The starting design is a nanobody that sits against a putative acyl-CoA thioester hydrolase from Hyphomicrobiales, using all three complementarity-determining regions (CDRs) and part of its framework. All structures and binding effects described here are computed, not measured.

Target sequence: MDASAAALPLVRTLTLPSEANLNGGVFGGWIMAELDKAAGLLGMRRARGACSTVAVENLRFLAPLRVGEEFSIYGEVESVGRSSMRLKLDGFAASPSGGEQRRVVEALFVSVALDADGRSRPVP

Starting nanobody: EVQLVESGGGLVQPGRSLTLSCAASGFTLDGLFVGWYRQAPGKQRELVAAIWKKMIAYADSVKGRFTISRDNAKNSIYLQMNSLRPEDTALYYCAAGPASGSKMYWGQGTQVTVSS

Backbone model:
């Protein structure tokens, strides 16, 4: 299980109907919120503590995400600076009954490790 | 009364620029998802640009040409559209609401027409 880290998403969820999901498309704000959660999880794991997003680069909606699809976000730490981390995230859609995934969103998060006082600290 | 009102649309030549504005009244935009959407005739409405927290997103077709911004003092959002193309012709809508999508407020739209 842990030997196949690429098989474990940071987020996996079902997309549900809402007021904002007009024409069957999934609301972009919801996708952004899920990306923020995924970046937070990955950043906290790597920094072994709190972190804060300071920038998001190249956030692109590549394909539609539709209500009723499974949405999964995978991430990796692309690089680590003194107190900063660059976190590459990719989001995928698939039928909830299984099947091929397609990439629907990508983003690069820049996050900073924080100490107990909320100030930046070195990434361990 | 909650309203979003778009302005700044019009007829422009390809390669030119336009700035769209959206003013909110009856509520504050701070803390909300805000975005610009567009709908061309016969097509589905699509997200063009959005801001939530420190996240700014663009549709791939407009990245590098369009810039979304927010002015909290004027309770307004803007879309700077540069290097306009005929395929940017659409009715442009301002939208705002919680990121969850539990509620979404829309303006009535402003027409942008790019003709060669």

Residues are numbered sequentially along each chain, not by an antibody scheme. The binder's Phe33 (CDR1), Trp52 (CDR2) and Ala99 (CDR3) cover a target helix bearing Gly28, Gly29, Met32 and Ala33. Binder Met55 reaches between that helix and the target's Val56, Leu59 and Phe109, while binder Lys53 forms a salt bridge with target Asp36. This nanobody is the initial working design, and each mutant is compared with the working design it is made from.

The first mutant combines Trp52→Leu, Ala99→Thr and Met104→Asn, and predicted binding is essentially unchanged. Leu52 still covers target Met32 and Ala33. Thr99 adds contact with target Ala33 but loses a backbone hydrogen bond to Trp30, and Asn104 lets go of target Phe27. These changes may be minor or may cancel, and they are not kept.

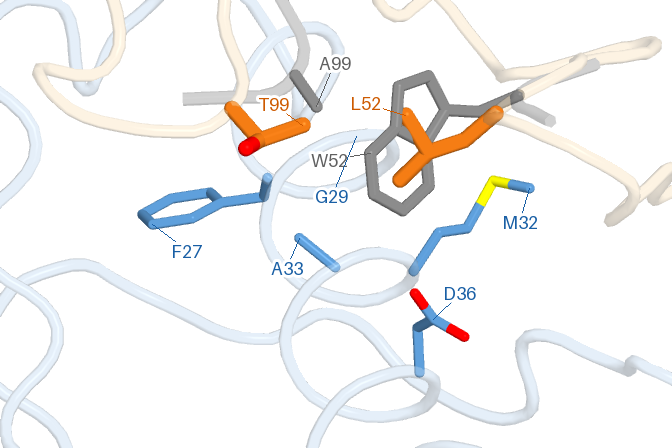
Trp52→Leu and Ala99→Thr, with old side chains in gray, new ones in orange, and target residues including Gly29, Met32 and Ala33 in blue. These views use one predicted model apiece and draw its polar contacts as dashes; the description keeps to bonds found in a majority of the models.

Met55→Leu with Gly101→Thr gives a large predicted loss. Met55 had filled a hydrophobic site, whereas Gly101 in CDR3 only grazed target Phe27. Branched leucine may fit less well than flexible methionine, but the mutant cannot be placed reliably on the target, so its contacts are unknown.

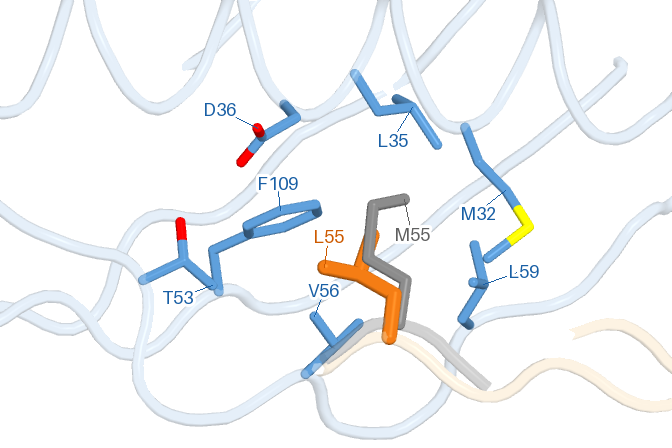
Met55→Leu among target Met32, Val56, Leu59 and Phe109.

With Leu29→Ile, Phe33→Tyr and Met104→Lys, predicted binding is improved. Tyr33 keeps a ring over target Gly28, Gly29 and Met32, Lys104 takes over the contact with target Phe27, and binder position 29 stays off the interface. Elsewhere, binder Lys54 meets target Val54, and the backbone of binder Gly101 hydrogen-bonds to target Glu19. No single edit can be credited, and all three enter the working design.

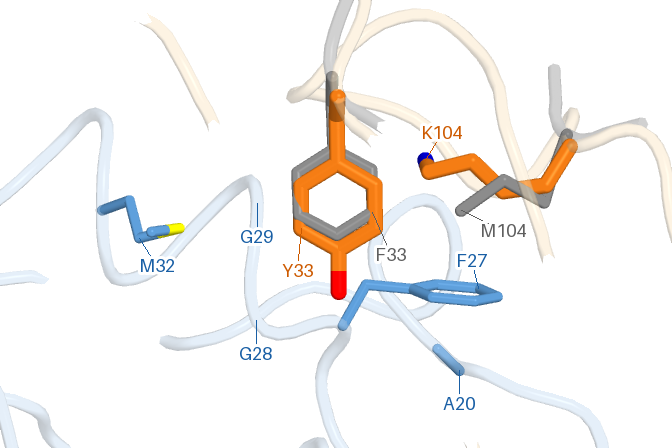
Phe33→Tyr and Met104→Lys beside target Phe27, Gly28, Gly29 and Met32.

Tyr33→Leu and Ala50→Val together are predicted to diminish binding greatly, leaving no dependable bound structure. Both original residues touch target Met32. The target's glycines expose a flat stretch of helix that plausibly suits a ring better than leucine, and valine may crowd the methionine.

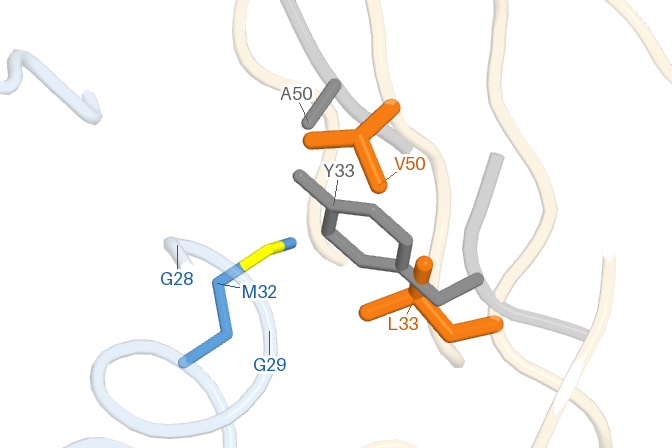
Tyr33→Leu and Ala50→Val with target Gly28, Gly29 and Met32.

For Met55→Phe with Ala57→Ser, both in CDR2, the predicted effect is strongly negative. Ala57 had rested on target Leu59 and Phe61, next to the site that Met55 fills. The new arrangement is uncertain, but a rigid ring may fit that site poorly, and a hydroxyl gains little from nonpolar neighbours.

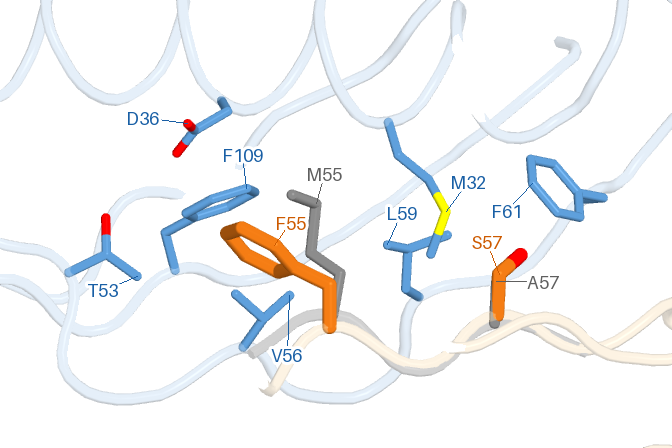
Met55→Phe and Ala57→Ser, overlaid on the earlier pose, near target Met32, Leu59, Phe61 and Phe109.

Pairing Ala50→Val with Tyr58→Lys brings a large predicted loss, and no trustworthy complex emerges. Binder Tyr58 hydrogen-bonds to target Leu59 and Phe61 backbone to backbone. Lysine could in principle do the same, so the cause may be lost support from the ring or, again, valine crowding target Met32.

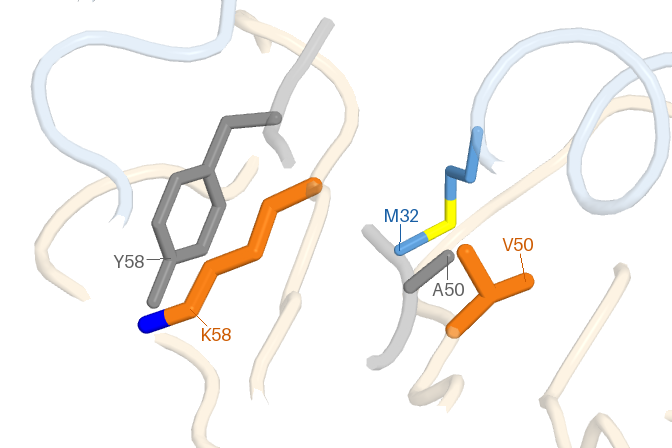
Tyr58→Lys and Ala50→Val with target Met32.

A mutant carrying Tyr33→His, Ile56→Arg and Ser100→Thr has reduced predicted binding. His33 hydrogen-bonds to the backbone of target Gly29 but no longer reaches Met32. Thr100 settles against target Trp30, and Arg56 stays as peripheral as the isoleucine. Binder Lys54 also leaves target Val54, so lost nonpolar packing may outweigh the new contacts.

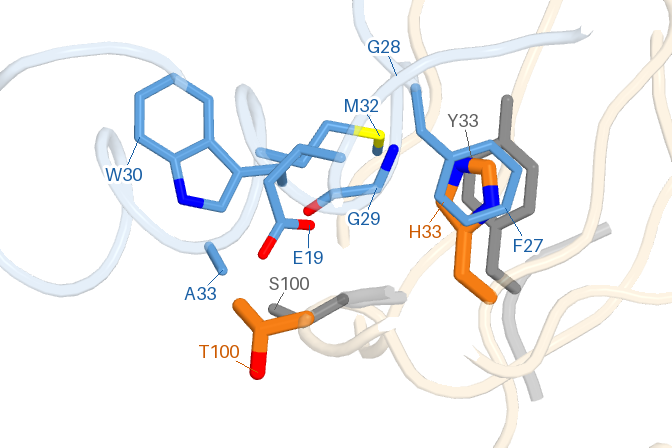
Tyr33→His and Ser100→Thr near target Phe27, Gly29, Trp30 and Met32.

Tyr33→Gln with Gly101→Ala is predicted to diminish binding sharply, and the mutant has no well-defined placement. Glutamine removes the ring from the target helix. Alanine may also restrict the backbone shape that lets binder Gly101 bond to target Glu19.

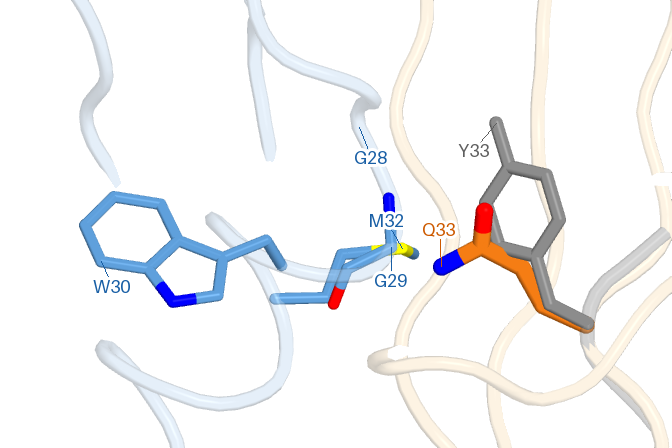
Tyr33→Gln, overlaid on the earlier pose, beside target Gly28, Gly29 and Met32.

The predicted effect of Ala50→Arg with Ile56→Asn is strongly negative. Ile56 only brushes the target, whereas Ala50 lies directly against target Met32. A long, charged arginine in that small space is the likelier cause, although there is no reliable structure to confirm it.

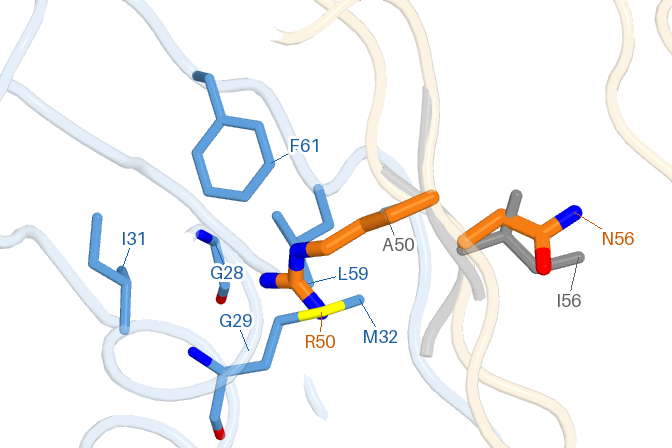
Ala50→Arg and Ile56→Asn, overlaid on the earlier pose, near target Met32, Leu59 and Phe61.

Lys53→Ser and Lys54→Thr, neighbouring edits in CDR2, produce a large predicted loss. The lysines had supplied the salt bridge to target Asp36 and the contact with target Val54. Short, neutral side chains probably replace neither, though how this mutant sits is unresolved.

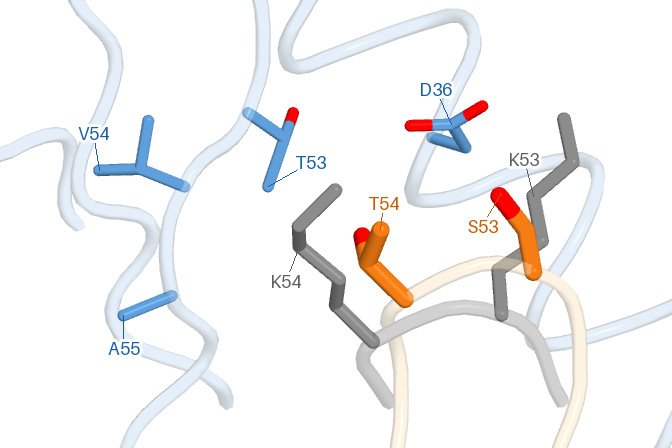
Lys53→Ser and Lys54→Thr with target Asp36, Thr53 and Val54.

With Ala59→Phe and Ala99→Phe, predicted binding is reduced. Phe59 makes fuller contact with target Phe61. Phe99, however, lies on target Ala33 instead of Gly29 and loses the backbone bond to Trp30, while binder Gly101 releases target Glu19. The bulky ring seems to displace CDR3.

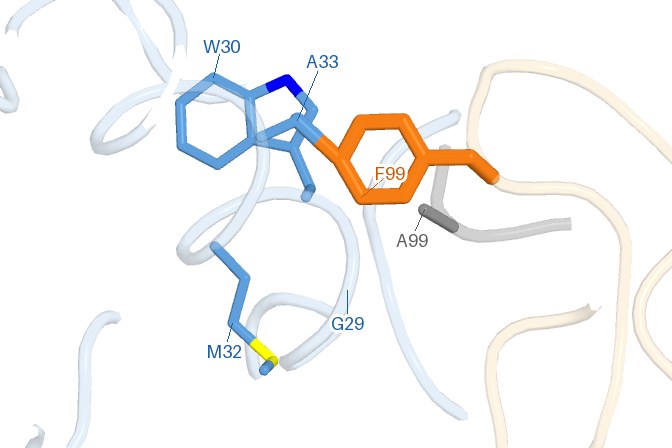
Ala99→Phe beside target Gly29, Trp30 and Ala33.

Ala57→Gly with Ala99→Pro gives a large predicted gain. Pro99 keeps alanine's contact with target Gly29 and its backbone bond to Trp30, and may stiffen CDR3 in a suitable shape. Gly57 only skims target Leu59 and Phe61, but losing the methyl group may let CDR2 settle differently, since binder Trp52 now reaches target Asp36. Their separate contributions are unknown, and both edits join the working design.

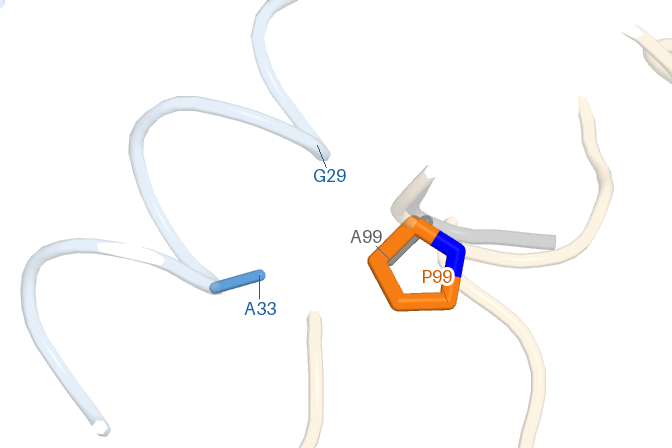
Ala99→Pro with target Gly29 and Ala33.

Combining Tyr33→Arg, Pro99→Tyr and Ser100→Leu greatly reduces predicted binding and leaves the binder's position in doubt. Tyr33 and Pro99 both lie against target Gly29, whereas Ser100 makes only glancing contact. So close an approach to the helix probably accommodates neither a buried charge nor extra bulk.

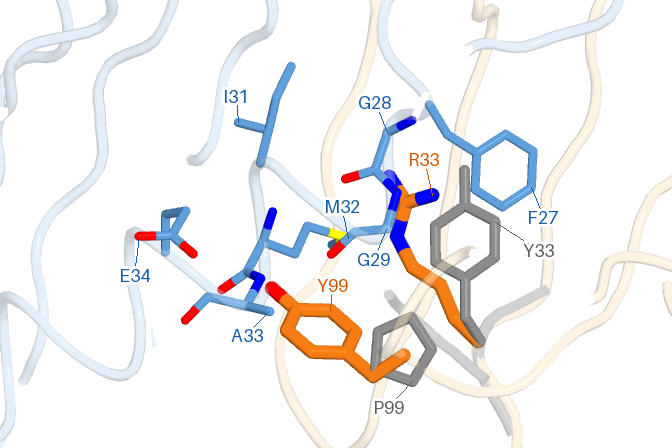
Pro99→Tyr and Tyr33→Arg, overlaid on the earlier pose, near target Gly29, Met32 and Ala33.

Ile51→Met, Ile56→Thr and Gly57→Ser together cause a large predicted loss. All three original residues touch target Met32 only lightly and the mutant has no credible placement, so contacts explain little. The edits may disturb the shape of CDR2.

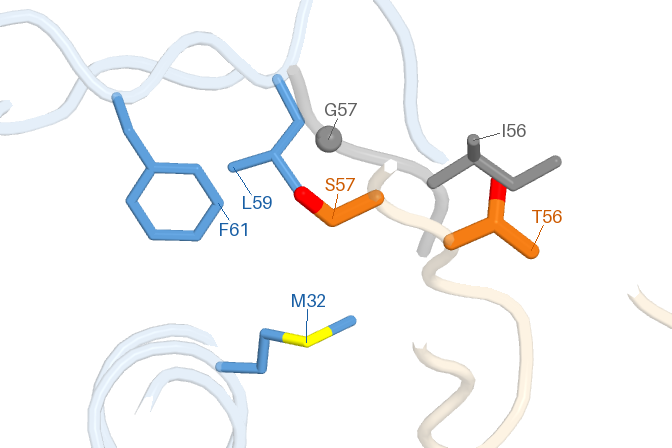
Gly57→Ser and Ile56→Thr with target Met32, Leu59 and Phe61.

When Ile51→Met accompanies Ile56→Trp and Gly101→Leu, the predicted effect is strongly negative. Binder positions 51 and 56 remain marginal. Leu101 loses the hydrogen bond to target Glu19, and binder Asp60 loses its backbone bond to target Phe61. New hydrogen bonds from binder Lys54 and Lys63 apparently do not compensate.

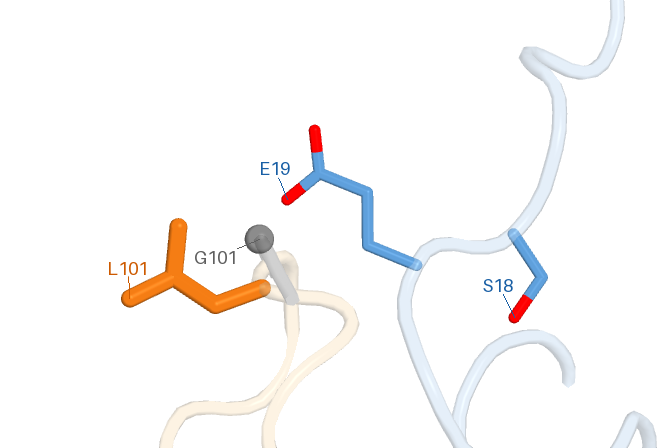
Gly101→Leu near target Ser18 and Glu19.

Trp52→Asn, Gly57→Tyr and Ala95→Trp are predicted to diminish binding severely, and no convincing complex results. Asparagine is too small to replace tryptophan's cover of target Met32, Ala33 and Asp36. The new rings may also clash, at position 57 near target Phe61 and at position 95 where alanine met target Phe27.

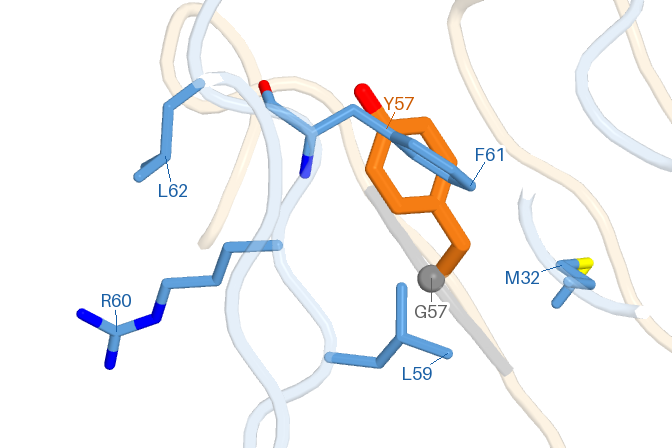
Gly57→Tyr, overlaid on the earlier pose, beside target Met32, Leu59 and Phe61.

For Met55→Phe with Lys104→Glu, predicted binding is much reduced. Phe55 retains methionine's partners, and Glu104 adds contact with target Asn21 and a hydrogen bond to the Leu22 backbone. Yet the binder shifts, separating its Ala50, Trp52 and Gly101 from target Met32, Asp36 and Glu19, respectively. Local gains seem to come at the expense of the overall fit.

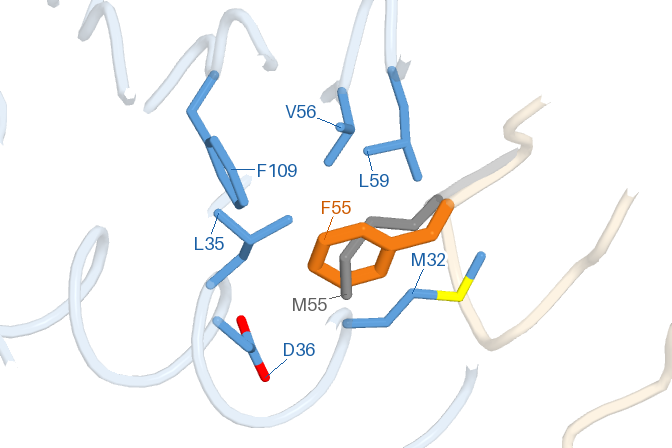
Met55→Phe among target Met32, Val56, Leu59 and Phe109.

Met55→Leu with Gly57→Ala leads to a large predicted loss. Leu55 touches the same target residues as methionine, and Ala57 presses on target Met32, Leu59 and Phe61. Binder Lys54 and Gly101 lose their contacts, but others form, including a bond from binder Ser100 to target Glu19. The contacts do not explain so large an effect, which may reflect side-chain shape.

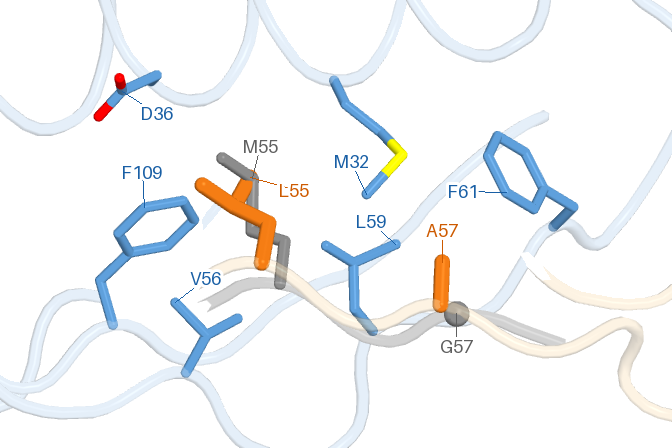
Met55→Leu and Gly57→Ala with target Met32, Leu59, Phe61 and Phe109.

The best design overall carries Leu29→Ile, Phe33→Tyr, Ala57→Gly, Ala99→Pro and Met104→Lys. It shows a large predicted gain over the start, and its interface is modelled with confidence.

Final sequence: EVQLVESGGGLVQPGRSLTLSCAASGFTIDGLYVGWYRQAPGKQRELVAAIWKKMIGYADSVKGRFTISRDNAKNSIYLQMNSLRPEDTALYYCAAGPPSGSKKYWGQGTQVTVSS

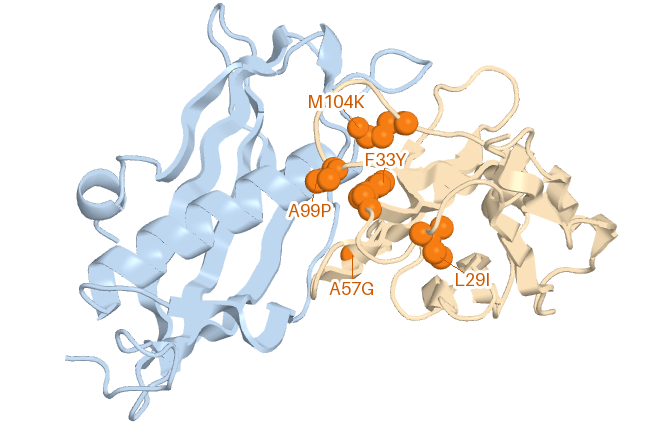
The final complex, with the target in pale blue, the binder in pale orange and side chains that differ from the start as orange spheres.

The predictions favor a binder that fits closely around the target helix from Gly28 to Asp36. On the binder, this means an aromatic ring such as tyrosine at position 33, alanines at 50 and 95, compact proline at 99, and flexible methionine at 55 reaching toward target Phe109. Position 52 suits a hydrophobic side chain, either tryptophan or possibly leucine, and glycine is favored at 57 and 101. Polar contacts frame this core: binder Lys53 pairs with target Asp36, and the backbones of binder Tyr58 and Asp60 bond to the target loop at Leu59 and Phe61.

Because the edits come in groups, the cautions for individual positions are inferences. The predictions disfavor added bulk at binder positions 50, 57, 95 and 101, aromatic residues at 99, leucine or phenylalanine at 55, loss of the six-membered ring at 33, and removal of the lysines at 53 and 54. Against this target, preserving the close fit appears to matter more than adding contacts.